The binder covers a mostly helical surface of a tetratricopeptide repeat protein from fabids, where leucine and phenylalanine side chains lie among charged and polar ones. It is an antibody Fv, with chains VH and VL each numbered sequentially rather than by an antibody scheme. All structures here are computer models, and every effect on binding is predicted from them, not measured.

Target sequence: MLFQVDLLLGKAYSDWGHINDAVSVYDRLISSHPDDFRGYLAKGIILKENGKVGDAERMFIQARFFAPENAKALVDRFARQ

Starting design: VH: QVQLVQSGAEVKKPGSSVKVSCKASGGSISRSAVSWVRQAPGQGLEWMGWIIPIKEVENYAQKFQGRVIITADESSNTAYMELNSLKSEDTAVYYCAKALNDNWYINVFGGDFALDIWGQGTMVTVSS VL: DIVLTQTPLSLPVSLGDQASISCRSSQSLLDSDGNTYLHWYLQKPGQSPKLLIYKVSNRASGVPDRFSGSGSGTDFTLKISRVEAEDLGVYFCSQSLQFFEITFGAGTKLELK

Each trial alters the best design so far, called the incumbent.

## Trial 1: VH 105 and VL 99

VH Y105, in CDR-H3, rests against target K11, while VL F99, in CDR-L3, meets target F37 and L74. What does VH Y105->F / VL F99->I do?

Result: The pair is predicted to be neutral, and the starting design stays. VH F105 adds contacts with target L7, Y26, A42 and I45, while VL I99 only grazes target L74. A gain at one site may offset a loss at the other.

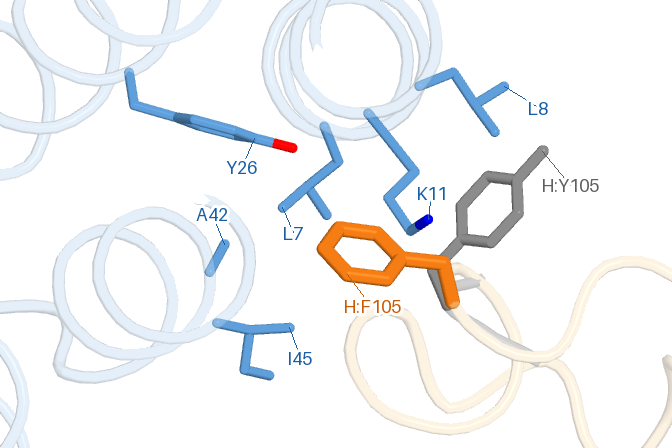
VH Y105->F near target L7, K11, Y26 and I45, with the old side chain gray, the new one orange and target residues blue. Throughout, dashed lines are the polar contacts of just the one model drawn; only those that persist from model to model count as bonds in the text.

## Trial 2: VH 101 and 110

In CDR-H3, VH N101 has no stable target contact, and VH G110 only brushes target Q4 and R38. How does VH N101->D / VH G110->F fare?

Result: Predicted affinity rises, and both substitutions enter the incumbent. VH F110 lies against target Q4, L7 and L8, while VH D101 stays out of contact. VH Y105 gains a hydrogen bond to the backbone of target L7, though VH F109 loses its backbone bond to target R38. Covering the leucines with a ring is the likely benefit, but neither substitution is tested alone.

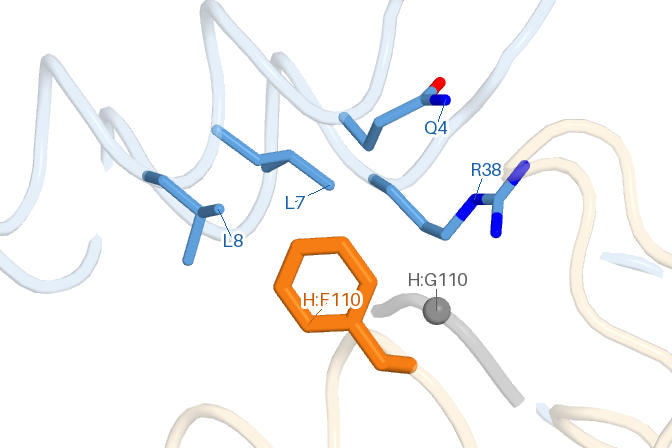
VH G110->F beside target Q4, L7, L8 and R38.

## Trial 3: VH 57 and VL 99

VH V57, in CDR-H2, touches target R77 and F78. VL F99 now sits among target F37, R38, A71 and L74, its backbone hydrogen-bonded to target N70. What follows from VH V57->T / VL F99->S?

Result: The change is predicted to be deleterious. VH T57 keeps target F78 and hydrogen-bonds to target Q81, but VL S99 makes no lasting contact. Serine is probably too small and polar to cover this largely nonpolar patch.

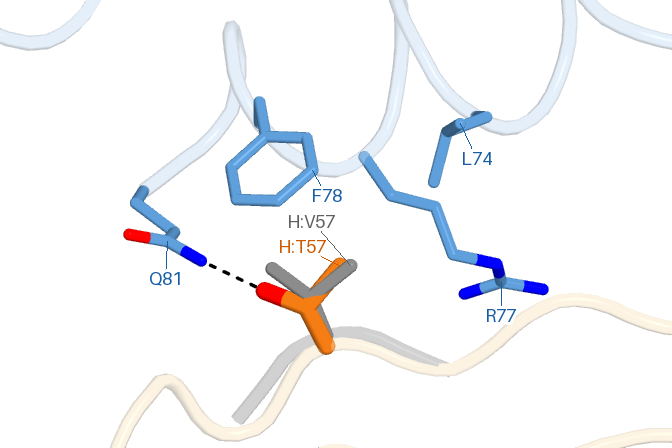
VH V57->T with target L74, R77, F78 and Q81.

## Trial 4: VH 108 and 110

VH V108, in CDR-H3, leans on target F78, and VH F110 covers target Q4, L7 and L8. What happens when both turn polar, in VH V108->T / VH F110->Q?

Result: Predicted affinity falls sharply. The complex cannot be modelled with confidence, so there are no contacts to interpret. Loss of hydrophobic surface is a plausible cause, but only a guess.

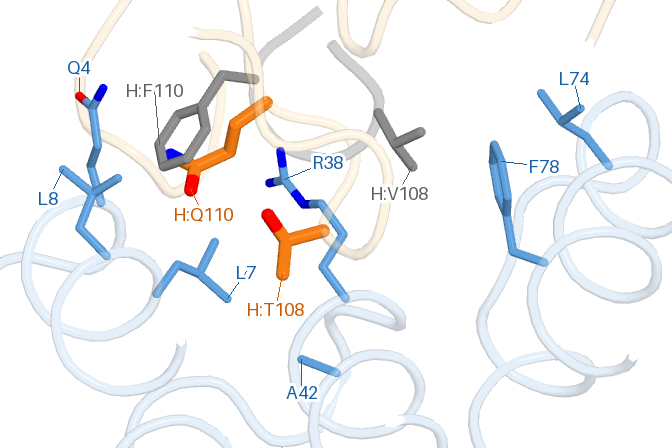
VH V108->T / VH F110->Q with target Q4, L7, L8 and F78.

## Trial 5: VH 110 and VL 32

VL S32, in CDR-L1, hydrogen-bonds to target R38, and VH F110 spans target Q4, L7 and L8. Where does VH F110->L / VL S32->R lead?

Result: This pair is predicted to be deleterious. VL R32 reaches target F3 and H33 and forms a salt bridge with target D36. VH L110 loses target L8, and VH Y105 loses its bond to the target L7 backbone. The new salt bridge apparently cannot repay what is given up.

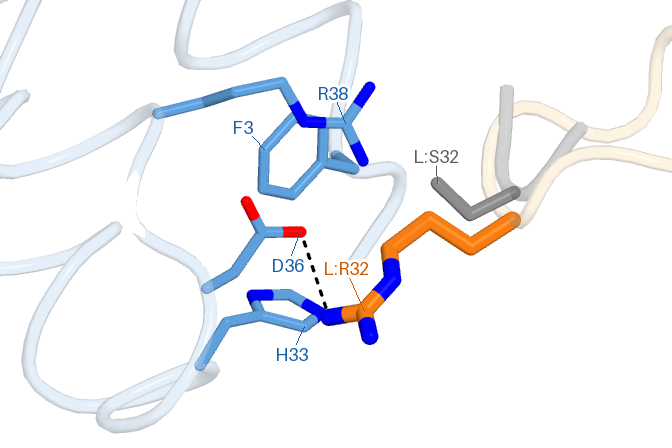
VL S32->R near target F3, H33, D36 and R38.

## Trial 6: VL 99 and 100

VL F99 contacts target F37, R38, A71 and L74, whereas its neighbour VL F100 just skims target N70. What is the effect of VL F99->Y / VL F100->L?

Result: Predicted affinity falls. VL Y99 keeps most of the patch but trades target L74 for P68, and VL L100 remains peripheral. The added hydroxyl may shift the ring away from the leucine, although the substitution at VL 100 could also matter.

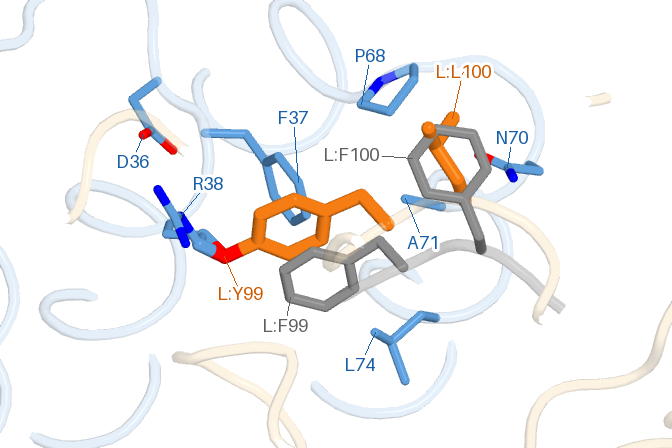
VL F99->Y / VL F100->L among target F37, P68, N70 and L74.

## Trial 7: VH 55 and VL 99

VH K55, in CDR-H2, forms a salt bridge with target E49 and touches target F78. VL F99 occupies the patch around target F37 and L74. How does VH K55->T / VL F99->I compare?

Result: It is predicted to be strongly deleterious. VH T55 only grazes target Q81, and VL I99 has no persistent contact. The same isoleucine was part of the neutral pair in trial 1, which points toward the lost salt bridge, though both the background and the partner substitution differ.

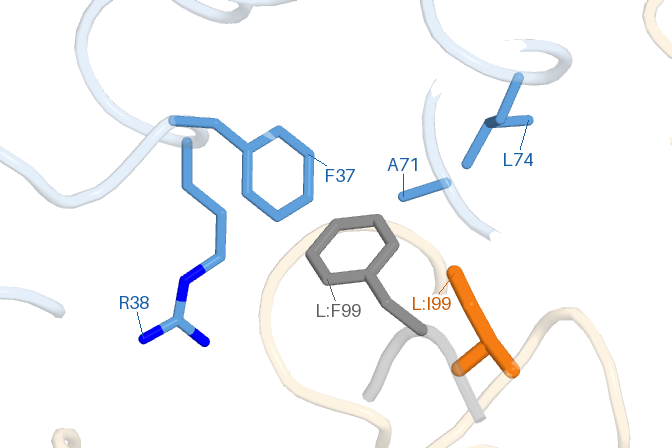
VL F99->I with target F37, R38, A71 and L74.

## Trial 8: VH 50 and 59

In CDR-H2, VH W50 presses against target L74, while VH N59 has no regular partner on the target. What comes of VH W50->V / VH N59->R?

Result: Predicted affinity falls steeply. Neither new side chain holds a target contact. Valine probably lacks the reach of tryptophan, and arginine may be unwelcome in a loop that faces positively charged target R77.

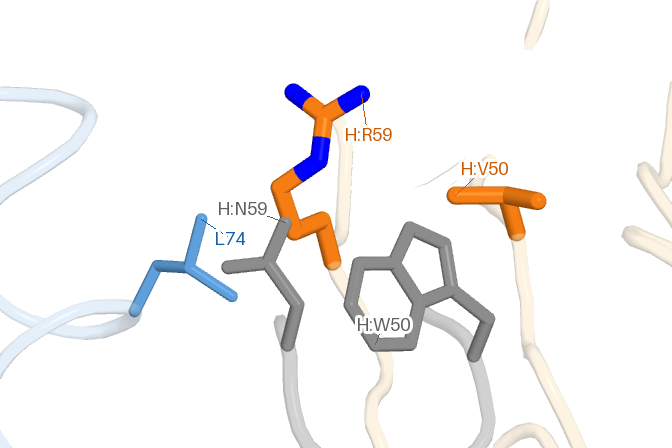
VH W50->V / VH N59->R with target L74.

## Trial 9: VH 59 and VL 99

VH N59 still makes no stable contact, and VL F99 combines packing around target F37 with a backbone bond to target N70. What does VH N59->G / VL F99->W bring?

Result: The combination is predicted to be deleterious. VL W99 keeps the packing partners but loses that bond, and VH G59 makes no steady contact. The larger ring may displace its backbone, or glycine may loosen CDR-H2.

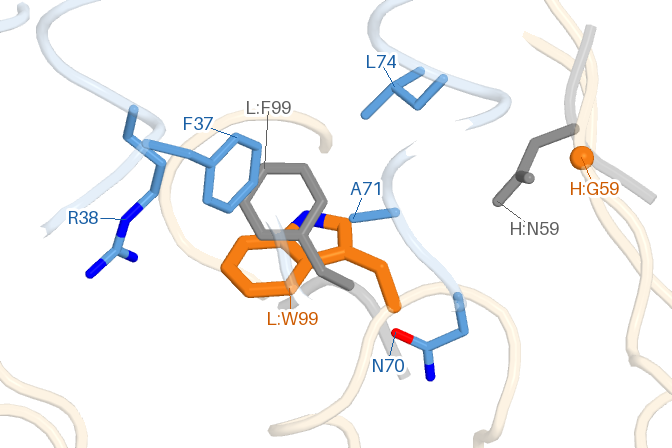
VH N59->G / VL F99->W with target F37, R38, N70, A71 and L74.

## Trial 10: VH 110 and VL 100

VH F110 rests on target Q4, L7 and L8, and VL F100 scarcely reaches target N70. What if both rings are replaced, in VH F110->M / VL F100->V?

Result: Predicted affinity falls. VL V100 stays marginal, while VH M110, like leucine before it, misses target L8. VH I106 picks up that residue, but this seems a poor replacement for the broad face of phenylalanine.

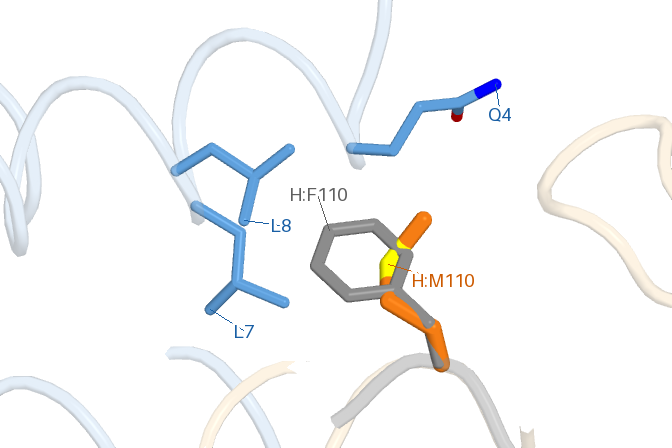
VH F110->M beside target Q4, L7 and L8.

## Trial 11: VH 99 and VL 33

VH A99, at the start of CDR-H3, has no lasting target contact, and VL D33, in CDR-L1, touches target Q4. How does VH A99->P / VL D33->S turn out?

Result: The pair is predicted to be beneficial and is carried forward. VH P99 stays off the target, and VL S33 still meets target Q4. Elsewhere, VH I52 and N59 gain target F78 and L74 respectively, while VL D31 and Q98 lose polar links to target R38. The contacts offer no clear explanation, though proline may steady the loop.

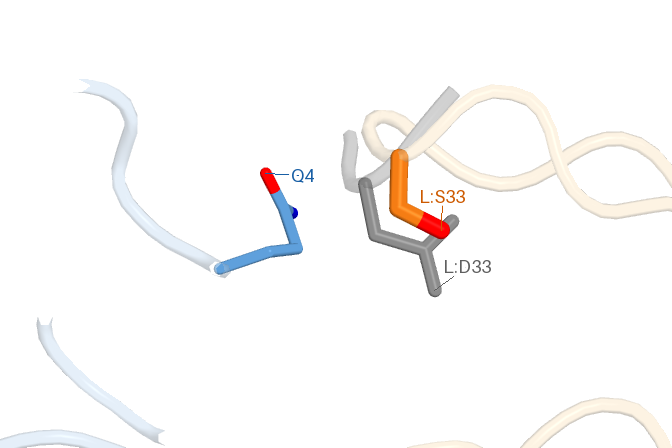
VL D33->S next to target Q4.

## Trial 12: VH 59 and 110

In the new incumbent, VH N59 touches target L74, and VH F110 still covers target Q4, L7 and L8. What happens with VH N59->R / VH F110->M?

Result: Predicted affinity falls. VH R59 leaves target L74 and merely brushes target N70. VH M110 reaches target F3 but again misses L8. Poorer packing against either leucine could account for the decline.

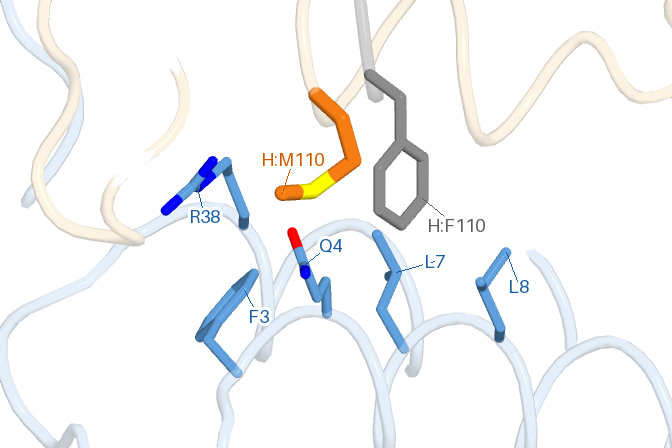
VH F110->M near target F3, Q4, L7 and L8.

## Trial 13: VH 105 and 108

VH Y105 lies against target L7 and K11 and hydrogen-bonds to target Y26 and the L7 backbone. VH V108 meets target F78. What does VH Y105->W / VH V108->K do?

Result: These substitutions are predicted to be strongly deleterious. VH W105 keeps the hydrogen bonds and spreads onto target L8, A42, I45 and I46. However, VH K108 holds no stable contact, and VH F109 loses target L7, R38 and A42. The bulkier ring, the new charge or both probably rearrange CDR-H3.

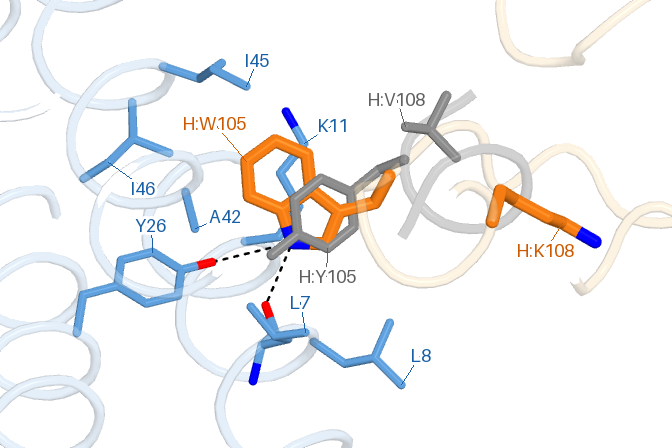
VH Y105->W / VH V108->K with target L7, K11, Y26, A42 and I45.

## Trial 14: VH 55 and VL 99

VH K55 pairs with target E49, and VL F99 covers target F37, R38, A71 and L74. Where does VH K55->L / VL F99->E take the design?

Result: Predicted affinity falls by a large margin. VH L55 touches target F78 but cannot form the salt bridge, and VL E99 moves to target P68 and N70. As in trial 7, giving up both the charge pair and the aromatic packing is the likely cost.

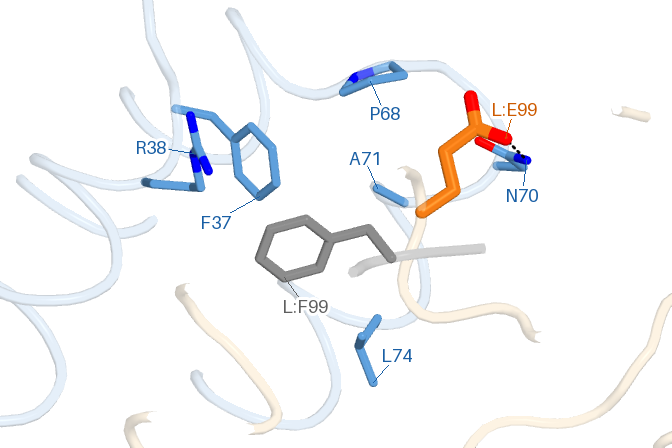
VL F99->E among target F37, P68, N70 and L74.

## Trial 15: VH 105 and 110

VH Y105 bonds to target Y26 and the L7 backbone, and VH F110 sits on target Q4, L7 and L8. How does VH Y105->R / VH F110->I fare?

Result: The change is predicted to be deleterious. VH R105 forms a salt bridge with target E49, but loses the tyrosine's hydrogen bonds and lies close to positively charged target K11. VH I110 misses target L8. Repulsion and lost contacts probably outweigh the new bridge.

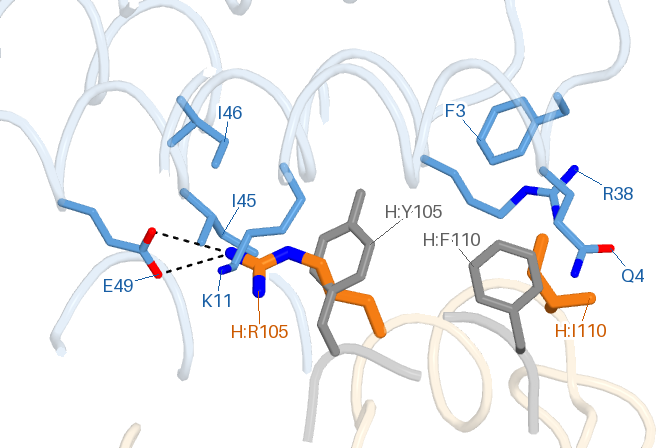
VH Y105->R / VH F110->I with target F3, Q4, K11 and E49.

## What the predictions favor

The best design comes from trial 11 and carries VH A99->P / VH N101->D / VH G110->F / VL D33->S. Its predicted affinity is far above that of the start, and its interface is modelled with confidence.

Final design: VH: QVQLVQSGAEVKKPGSSVKVSCKASGGSISRSAVSWVRQAPGQGLEWMGWIIPIKEVENYAQKFQGRVIITADESSNTAYMELNSLKSEDTAVYYCAKPLDDNWYINVFFGDFALDIWGQGTMVTVSS VL: DIVLTQTPLSLPVSLGDQASISCRSSQSLLDSSGNTYLHWYLQKPGQSPKLLIYKVSNRASGVPDRFSGSGSGTDFTLKISRVEAEDLGVYFCSQSLQFFEITFGAGTKLELK

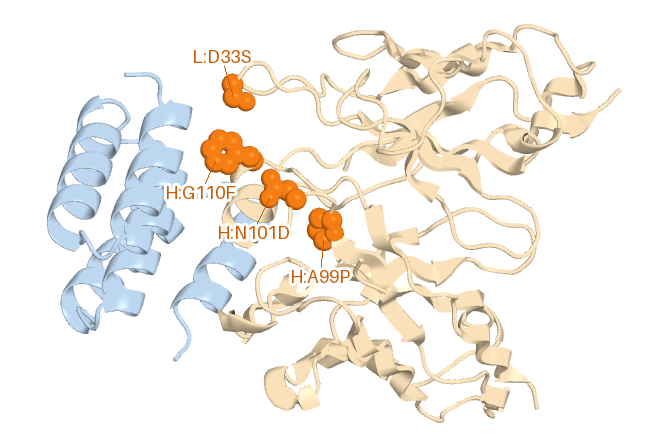
The final complex, with the target pale blue, the binder pale orange and side chains that differ from the start as orange spheres.

The predictions favor aromatic rings fitted to the target's nonpolar patches. Phenylalanine at VH 110 covers target Q4, L7 and L8, whereas leucine, isoleucine and methionine all miss L8. Beside it, VH F109 covers target L41, A42 and I45, and tyrosine at VH 105 combines packing with hydrogen bonds. At VL 99, phenylalanine best combines contact with target F37 and L74 and a backbone bond to target N70.

In CDR-H2, the models favor lysine at VH 55 opposite target E49 and tryptophan at VH 50 against target L74. The best design also keeps acidic VH E58 by target R77 and R80, and surrounds target F78 with nonpolar VH I52, V57, W104 and V108.

The predictions disfavor polar or charged replacements at VH 108, VH 110 and VL 99, arginine at VH 59 or 105, and new salt bridges gained at the expense of packing. Because every trial changes a pair of residues, each single-position preference remains an inference.